Side-chain swaps in a nanobody against an M4 family metallopeptidase

The target was an M4 family metallopeptidase from Actinomycetes, possibly just one domain of the enzyme. Its site was a mostly helical surface with adjoining loops, mixing small, polar and hydrophobic side chains.

Target sequence: MGNKLAYLITDGATFNGQTITGLGVHKTAELYWTTQTLLPSNATYASLKSALKQACTANVTNGVAGTTTADCTQVNNAITSVGI

Starting nanobody (VHH), the first template: QVQLQESGGGLVQAGGSLRLSCAASGSTDDILNMGWYRQAPGKQRELVAVIVDHVTNYADSVKGRFTISRDNAKNTVYLQMDSLRPEDTAVYYCNAYDLGDDLTEYWGQGTQVTVSS

In silico complex, binder last:
Amino acid sequence: MGNKLAYLITDGATFNGQTITGLGVHKTAELYWTTQTLLPSNATYASLKSALKQACTANVTNGVAGTTTADCTQVNNAITSVGI
Amino acid sequence: QVQLQESGGGLVQAGGSLRLSCAASGSTDDILNMGWYRQAPGKQRELVAVIVDHVTNYADSVKGRFTISRDNAKNTVYLQMDSLRPEDTAVYYCNAYDLGDDLTEYWGQGTQVTVSS
């Protein structure tokens, strides 16, 4: 379910053996904004999940919302937990 | 396949309001991201608003004036546009991405919004 992923990234939970610390609404909103800005202009992304991971790295690099590499680990764990 | 159908565009005076709708039909189980883009004549298409579950974000130029929302029971996304300005004149496109293994993007045909001074 697509809705589960956004919930896990925002609020965190234990799901399918993964314990995820949520990023909160602000970091998640900026993550999805960055993801959405990348997607229509770049046919090189293989999947939405790869775009999410790259967007998180970009937000760390650019200082967006104070996003950290630890936050991106949680995003990766959430993606793993939903089986995509 | 997913089909997106926009509605609600039209002509409105500056300061007025419109509500756009984007109804999604077909195999919608894997749809994750939905958003609105707009394209004014001679300009690049720009992202206006995004919604994923309960999480929303907006372009700086529309914050406080536009609201994106979703009715999950109807698979419909709305864009409420208040305090409209002539510079909001554009074709507005609904778009969606699925969560599947391959990146699949869906676009509506667009709906014209014209804001007169």

Residues were numbered sequentially along each chain, without an antibody numbering scheme. Every structure and outcome here was a model's prediction, and none was measured at the bench. A script chose the swaps, all in the nanobody, and each mutant was compared with the template, the best design up to that point.

The first mutant carried p.Leu32Phe and p.Asp102Glu, and predicted binding was sharply reduced. Binder Leu32 in CDR1 had rested against target Gly2 and Leu48, while Asp102 in CDR3 only grazed target Ala46. The mutant could not be placed reliably. A rigid aromatic ring may have crowded the site, but the two swaps could not be separated. Neither was kept.

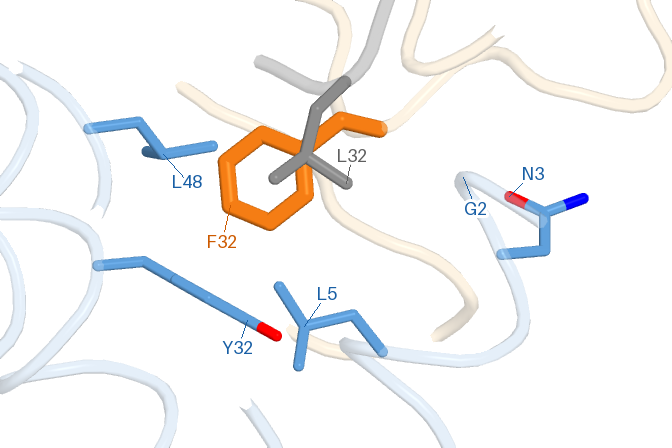
The p.Leu32Phe swap, old side chain in gray and new in orange, with target Gly2, Asn3, Tyr32 and Leu48 in blue. Here and below, any dashes link polar atoms that lie close in one sampled model; the text counts only contacts that most of the models share.

Pairing p.Leu32Phe with p.Leu103Ile also gave a mutant much less likely to bind, by the model. In CDR3, Leu103 had lain against target Leu39 and Ser47 and shared a backbone hydrogen bond with target Ala46. No dependable pose emerged. Phe32 was common to both setbacks, which cast suspicion on it without isolating it.

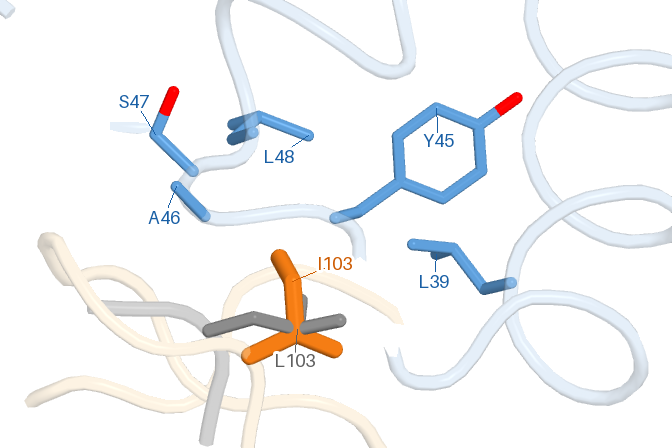
The p.Leu103Ile swap near target Leu39, Ala46 and Ser47.

With p.Met34Thr in CDR1 and p.Tyr58Trp in CDR2, predicted binding fell steeply. Binder Met34 had only brushed target Gln36, and binder Tyr58 had been just as marginal at target Trp33. Such light contacts did not explain why the pose became uncertain. Position 34 usually faces a nanobody's core, so shrinking it may have disturbed the support for CDR1.

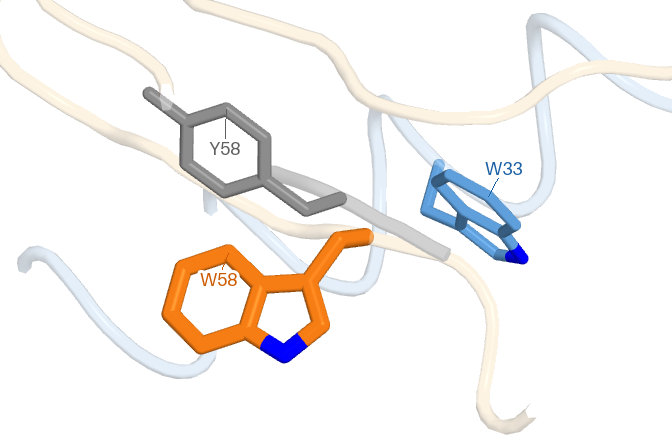
The p.Tyr58Trp swap beside target Trp33.

The swaps p.Asn33Ser and p.Thr56Met greatly reduced predicted binding. Binder Asn33 in CDR1 had touched target Tyr32 and Leu48 and hydrogen-bonded to target Gln36, whereas Thr56 in CDR2 scarcely reached target Ala29. The model found no convincing arrangement. Serine can still form hydrogen bonds, but may have been too short to do the asparagine's job.

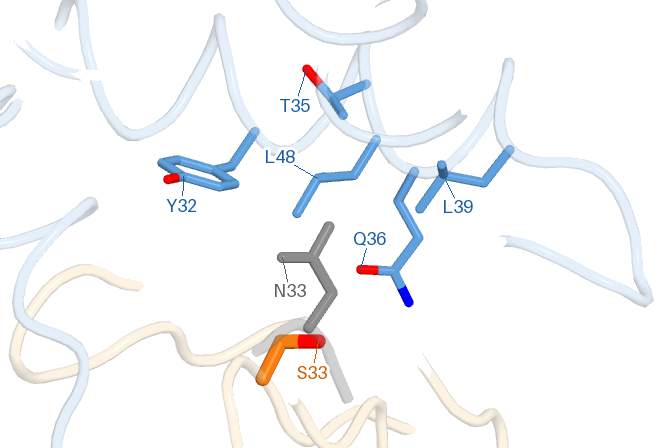
The p.Asn33Ser swap among target Tyr32, Gln36 and Leu48.

A mutant with p.Asp53Thr and p.Tyr97Phe was less likely to bind, by the model, though the drop was milder than the earlier ones. Asp53 in CDR2 had met target Asn3, and Tyr97 in CDR3 had covered target Gln36, Leu39 and Pro40. Phenylalanine preserved the ring without its hydroxyl, and threonine removed a charge. With the new pose unresolved, neither loss could be singled out, and the template stood.

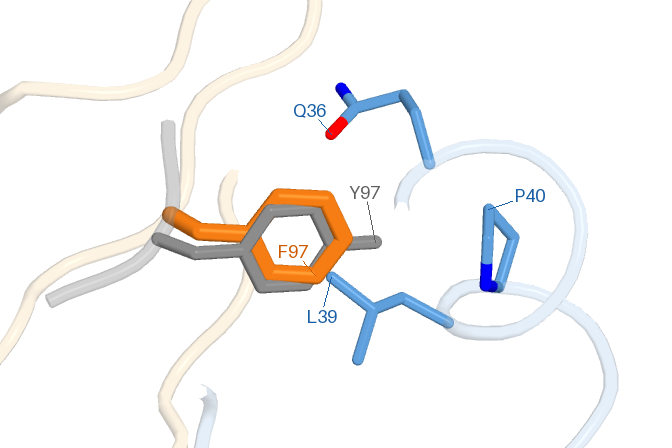
The p.Tyr97Phe swap next to target Gln36, Leu39 and Pro40.

For p.Val55Ile with p.Leu103Ile, predicted binding was essentially unchanged. In CDR2, Ile55 kept the valine's contacts with target Thr28 and Ala29, and its extra carbon extended the patch to target Thr10 and Val25. Ile103 moved to target Ala43 and Tyr45, giving up the leucine's partners and backbone hydrogen bond, and framework Trp107 left target Pro40. A gain in CDR2 may have offset a loss around CDR3. The template was retained.

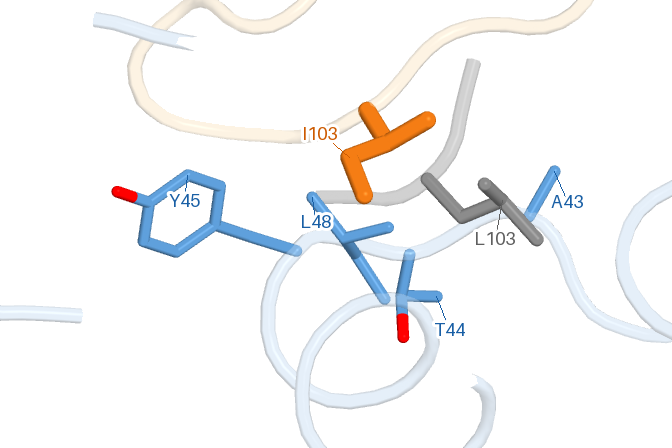
The p.Leu103Ile swap near target Ala43 and Tyr45, with the old binder laid onto the new pose.

Introducing p.Asn57Tyr and p.Gly100Ala made binding far less likely, by the model. Asn57 in CDR2 had hydrogen-bonded to target Glu30 and the backbone of Ala29, while nestling against target Ala29 and Trp33. Gly100 in CDR3 had only skimmed target Ser47. The mutant had no trustworthy pose, plausibly because a long phenol could not reproduce the bonding geometry of a compact amide.

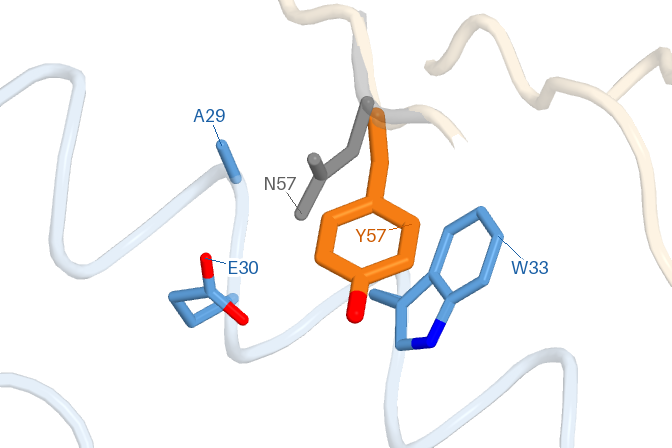
The p.Asn57Tyr swap, overlaid on the template's pose, with target Ala29, Glu30 and Trp33.

Two CDR3 swaps, p.Asn95Lys and p.Tyr97Glu, brought a large reduction in predicted binding. Binder Asn95 had hydrogen-bonded to target Gln36, which the Tyr97 ring also touched, along with target Leu39 and Pro40. The model could not settle on a complex. Both swaps put charges at an uncharged, partly hydrophobic patch, where shedding water would probably have been costly.

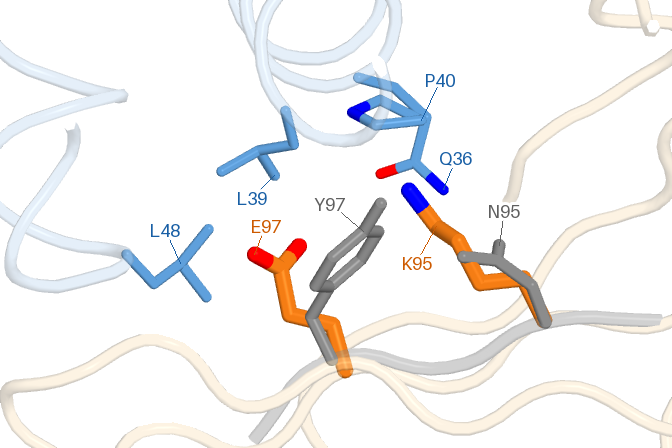
The p.Asn95Lys and p.Tyr97Glu swaps, overlaid on the template's pose, with target Gln36, Leu39 and Pro40.

Predicted binding was also much reduced by p.Asp101Glu with p.Leu103Met. Binder Asp101 had sat at the fringe of target Ala46 and Ser47, near the spot where Leu103 held CDR3 against the target's loop. Both replacements preserved chemical character while adding length and flexibility. No firm pose remained, and the old contacts did not explain so large an effect.

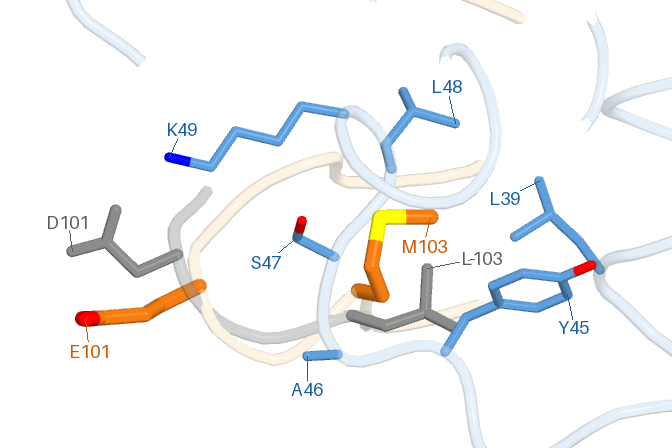
The p.Asp101Glu and p.Leu103Met swaps, overlaid on the template's pose, with target Leu39, Ala46 and Ser47.

The CDR1 mutant with p.Asn33Ile and p.Gly35Gln was far less likely to bind, by the model. Isoleucine lacked the amide that binder Asn33 had offered to target Gln36, and glutamine added bulk where Gly35 had lightly touched that same residue. Its placement was uncertain. Together with the serine result, this suggested a preference for asparagine at binder position 33, although crowding at 35 was an equally possible cause here.

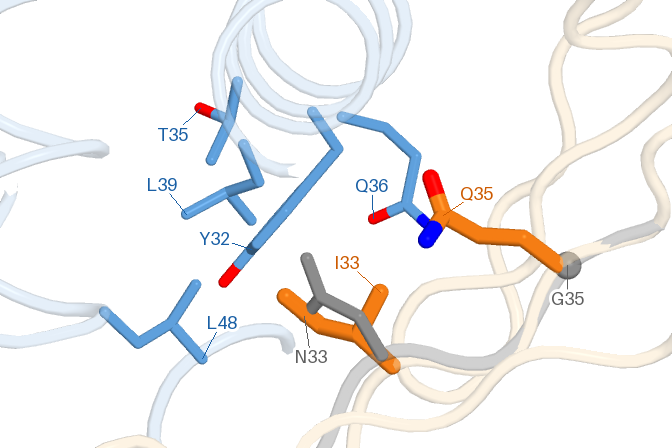
The p.Asn33Ile and p.Gly35Gln swaps, overlaid on the template's pose, with target Tyr32, Gln36 and Leu48.

In CDR2, p.Val52Glu and p.Asp53Asn cut predicted binding severely. Binder Val52 had fitted against target Ala6 and Tyr32, with Asp53 beside target Asn3. The prediction gave no reliable new contacts. A carboxylate against a methyl group and an aromatic ring seemed the likelier problem, though this was also the second setback involving loss of the Asp53 charge.

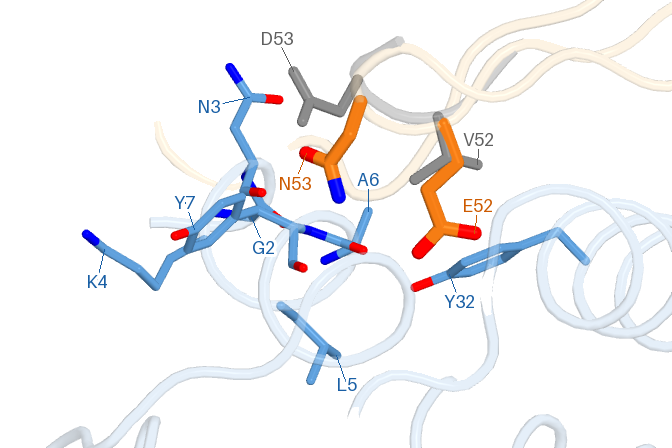
The p.Val52Glu and p.Asp53Asn swaps, overlaid on the template's pose, with target Asn3, Ala6 and Tyr32.

Combining p.Leu32Pro with p.Gly100Leu left predicted binding greatly reduced. The binder's contact from Leu32 to target Gly2 and Leu48 could no longer be traced, since the whole pose was in doubt. Proline may have distorted the CDR1 backbone, and leucine may have been awkward in CDR3 where glycine had just skirted target Ser47.

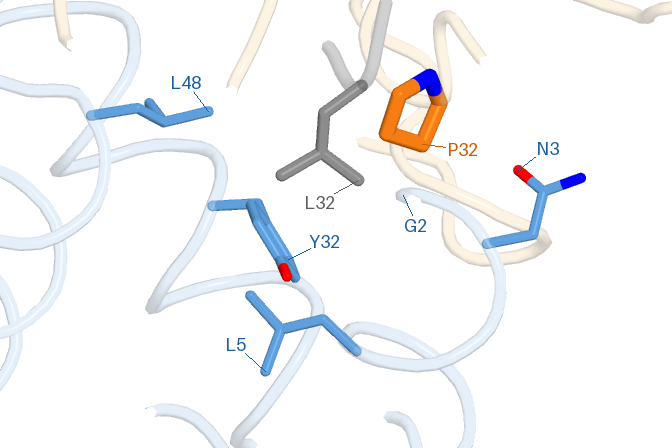
The p.Leu32Pro swap, overlaid on the template's pose, with target Gly2, Asn3 and Leu48.

With p.Leu99Ile and p.Leu103Tyr, the nanobody was much less likely to bind, by the model. These CDR3 leucines had met target Ile84 and the Leu39 and Ser47 patch, respectively. No credible pose survived. Isoleucine branches closer to the backbone and tyrosine is considerably larger, so either could have reshaped the loop.

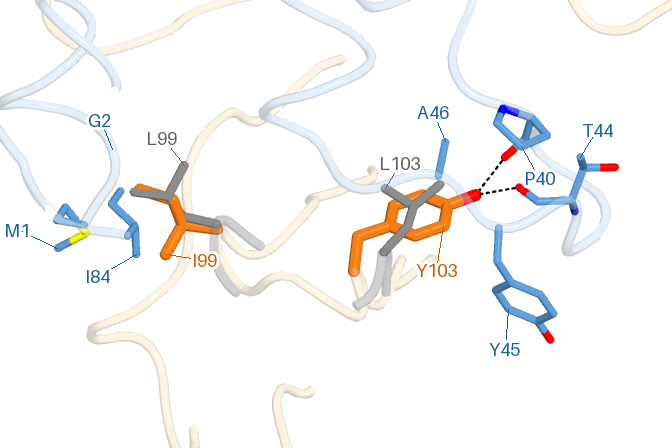
The p.Leu99Ile and p.Leu103Tyr swaps with target Pro40, Tyr45, Ala46 and Ile84.

The neighboring swaps p.Thr56Tyr and p.Asn57Tyr lowered predicted binding by a wide margin. They put adjacent rings into CDR2 by target Ala29, and again removed the amide that had bonded to its backbone and to target Glu30. The complex was left unresolved. Both mutants containing Tyr57 had now fared badly, consistent with a need for that amide.

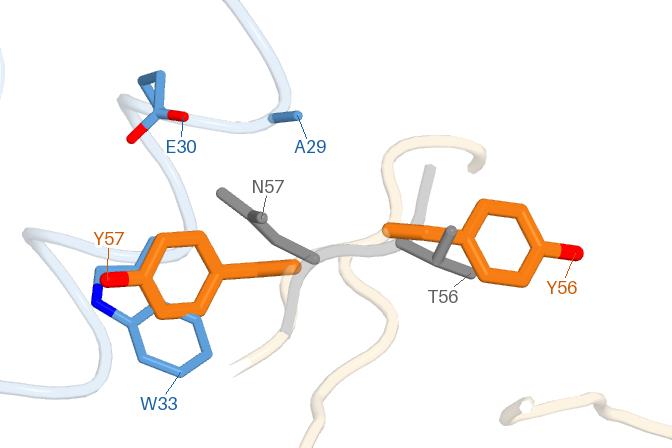
The p.Thr56Tyr and p.Asn57Tyr swaps, overlaid on the template's pose, with target Ala29, Glu30 and Trp33.

After p.Leu99Gly and p.Asp101Gly, predicted binding was heavily reduced. The swaps stripped away the binder side chains that had touched target Ile84 and grazed target Ala46 and Ser47. With glycine already between them, they also created a run of three glycines. A floppier CDR3 might account for the model's inability to place this mutant.

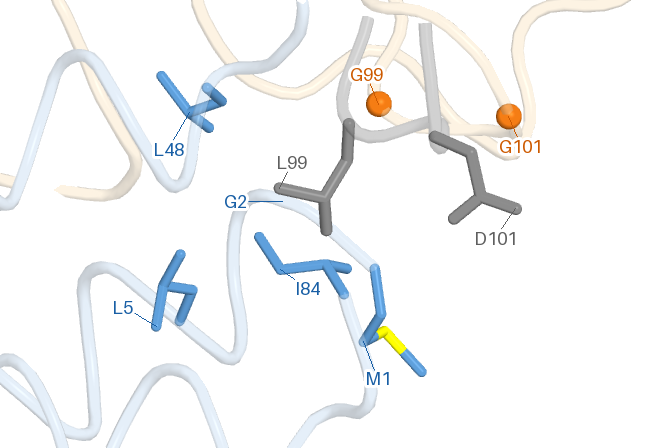
The p.Leu99Gly and p.Asp101Gly swaps with target Gly2, Leu48 and Ile84.

The model rated a mutant with p.Val52Arg and p.Asn57Asp far less likely to bind. Arginine put a long, charged chain where valine had met target Ala6 and Tyr32. Aspartate kept the shape of binder Asn57 but lost its side-chain hydrogen-bond donor and brought negative charge toward target Glu30. No clear pose was obtained. Charges of both signs at binder position 52 had now accompanied large losses.

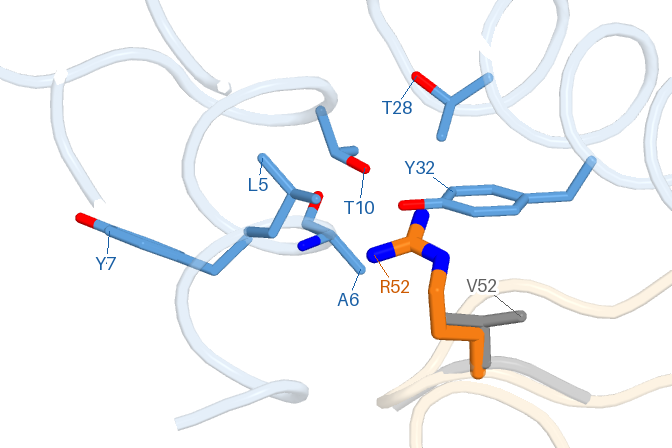
The p.Val52Arg swap, overlaid on the template's pose, with target Ala6, Thr10 and Tyr32.

The swaps p.Val55Ile and p.Gly100Ser improved predicted binding. Binder Ile55 reached target Thr10 as well as Thr28 and Ala29, while Ser100 made only glancing contact with target Ser47 and Leu48. Elsewhere, binder Leu32 lost target Leu48, and binder Val52 lost target Ala6. Fuller packing at position 55 was a plausible benefit, perhaps masked earlier by Ile103, but the serine could also have contributed. This mutant became the template.

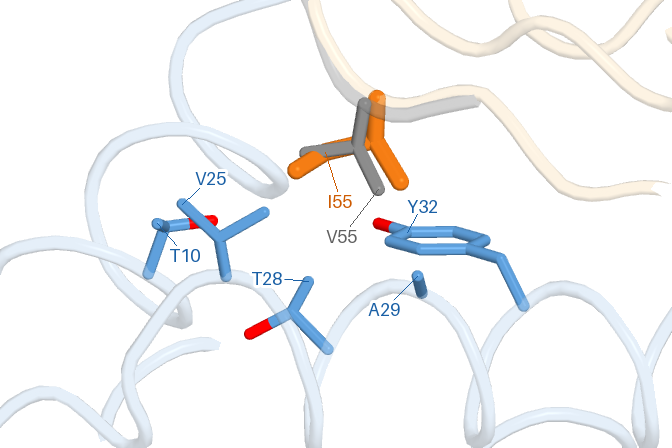
The p.Val55Ile swap among target Thr10, Val25, Thr28 and Ala29.

On that template, p.Leu32Gln and p.His54Ile made the nanobody more likely to bind, by the model. Binder Leu32 had by then lain against target Gly2 and Asn3, and Gln32 kept only Gly2. His54 in CDR2 had brushed target Ala6, Tyr7 and Thr10, whereas Ile54 had no lasting partner. Binder Leu99 also left target Ile84. These losses did not explain the gain, though flexible, polar glutamine may have suited this edge better than the rings of phenylalanine or proline. Both swaps were kept.

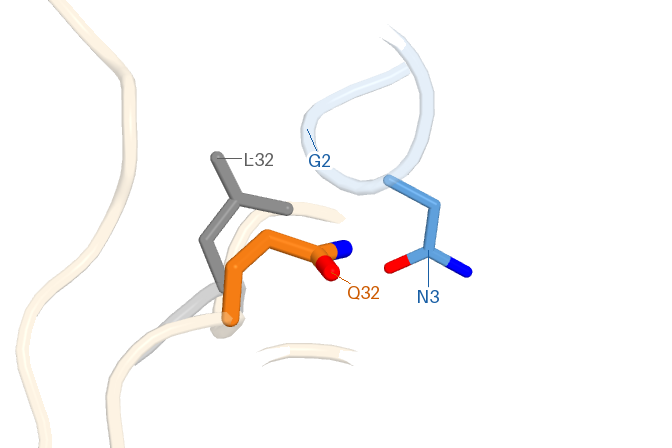
The p.Leu32Gln swap beside target Gly2 and Asn3.

That mutant was the best design overall, carrying p.Leu32Gln, p.His54Ile, p.Val55Ile and p.Gly100Ser. Its predicted binding was much improved over the start, with moderate confidence in the modelled interface.

Final sequence: QVQLQESGGGLVQAGGSLRLSCAASGSTDDIQNMGWYRQAPGKQRELVAVIVDIITNYADSVKGRFTISRDNAKNTVYLQMDSLRPEDTAVYYCNAYDLSDDLTEYWGQGTQVTVSS

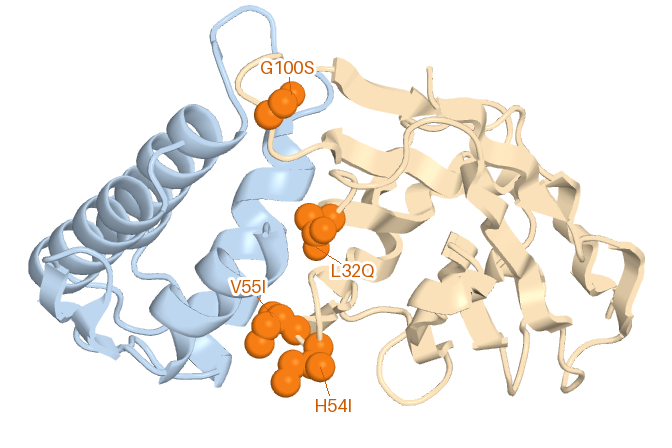
The whole final complex, with the target in pale blue, the binder in pale orange and side chains that differ from the start as orange spheres.

The predictions favored a binder that covered the target helix from Val25 to Gln36 with compact side chains. Binder Ile55 met target Val25, Thr28 and Ala29, Val52 met target Tyr32, and Leu47, Val50 and Ala59 gathered around target Trp33. Amid these nonpolar contacts, binder Asn57 hydrogen-bonded to target Glu30 and the Ala29 backbone, and framework Tyr37 to the target's Gln36 backbone. Binder Asn33 stayed against target Tyr32 and Leu48, although neither it nor Asn95 retained its starting hydrogen bond to target Gln36.

Beyond that helix, the predictions favored an aromatic Tyr97 over target Gln36 and Leu39, with binder Leu99 at target Gly2 and Leu48, and binder Leu103 at target Leu39, Asn42 and Ser47. Polar Gln32 and Asp53 served at the edge by target Gly2 and Asn3. Since every swap came with a partner, the cautions remained inferences: avoid charges at binder positions 52, 95 and 97, phenylalanine or proline at 32, replacing the asparagines at 33 and 57, bulk at 35 or 103, and a glycine-rich CDR3.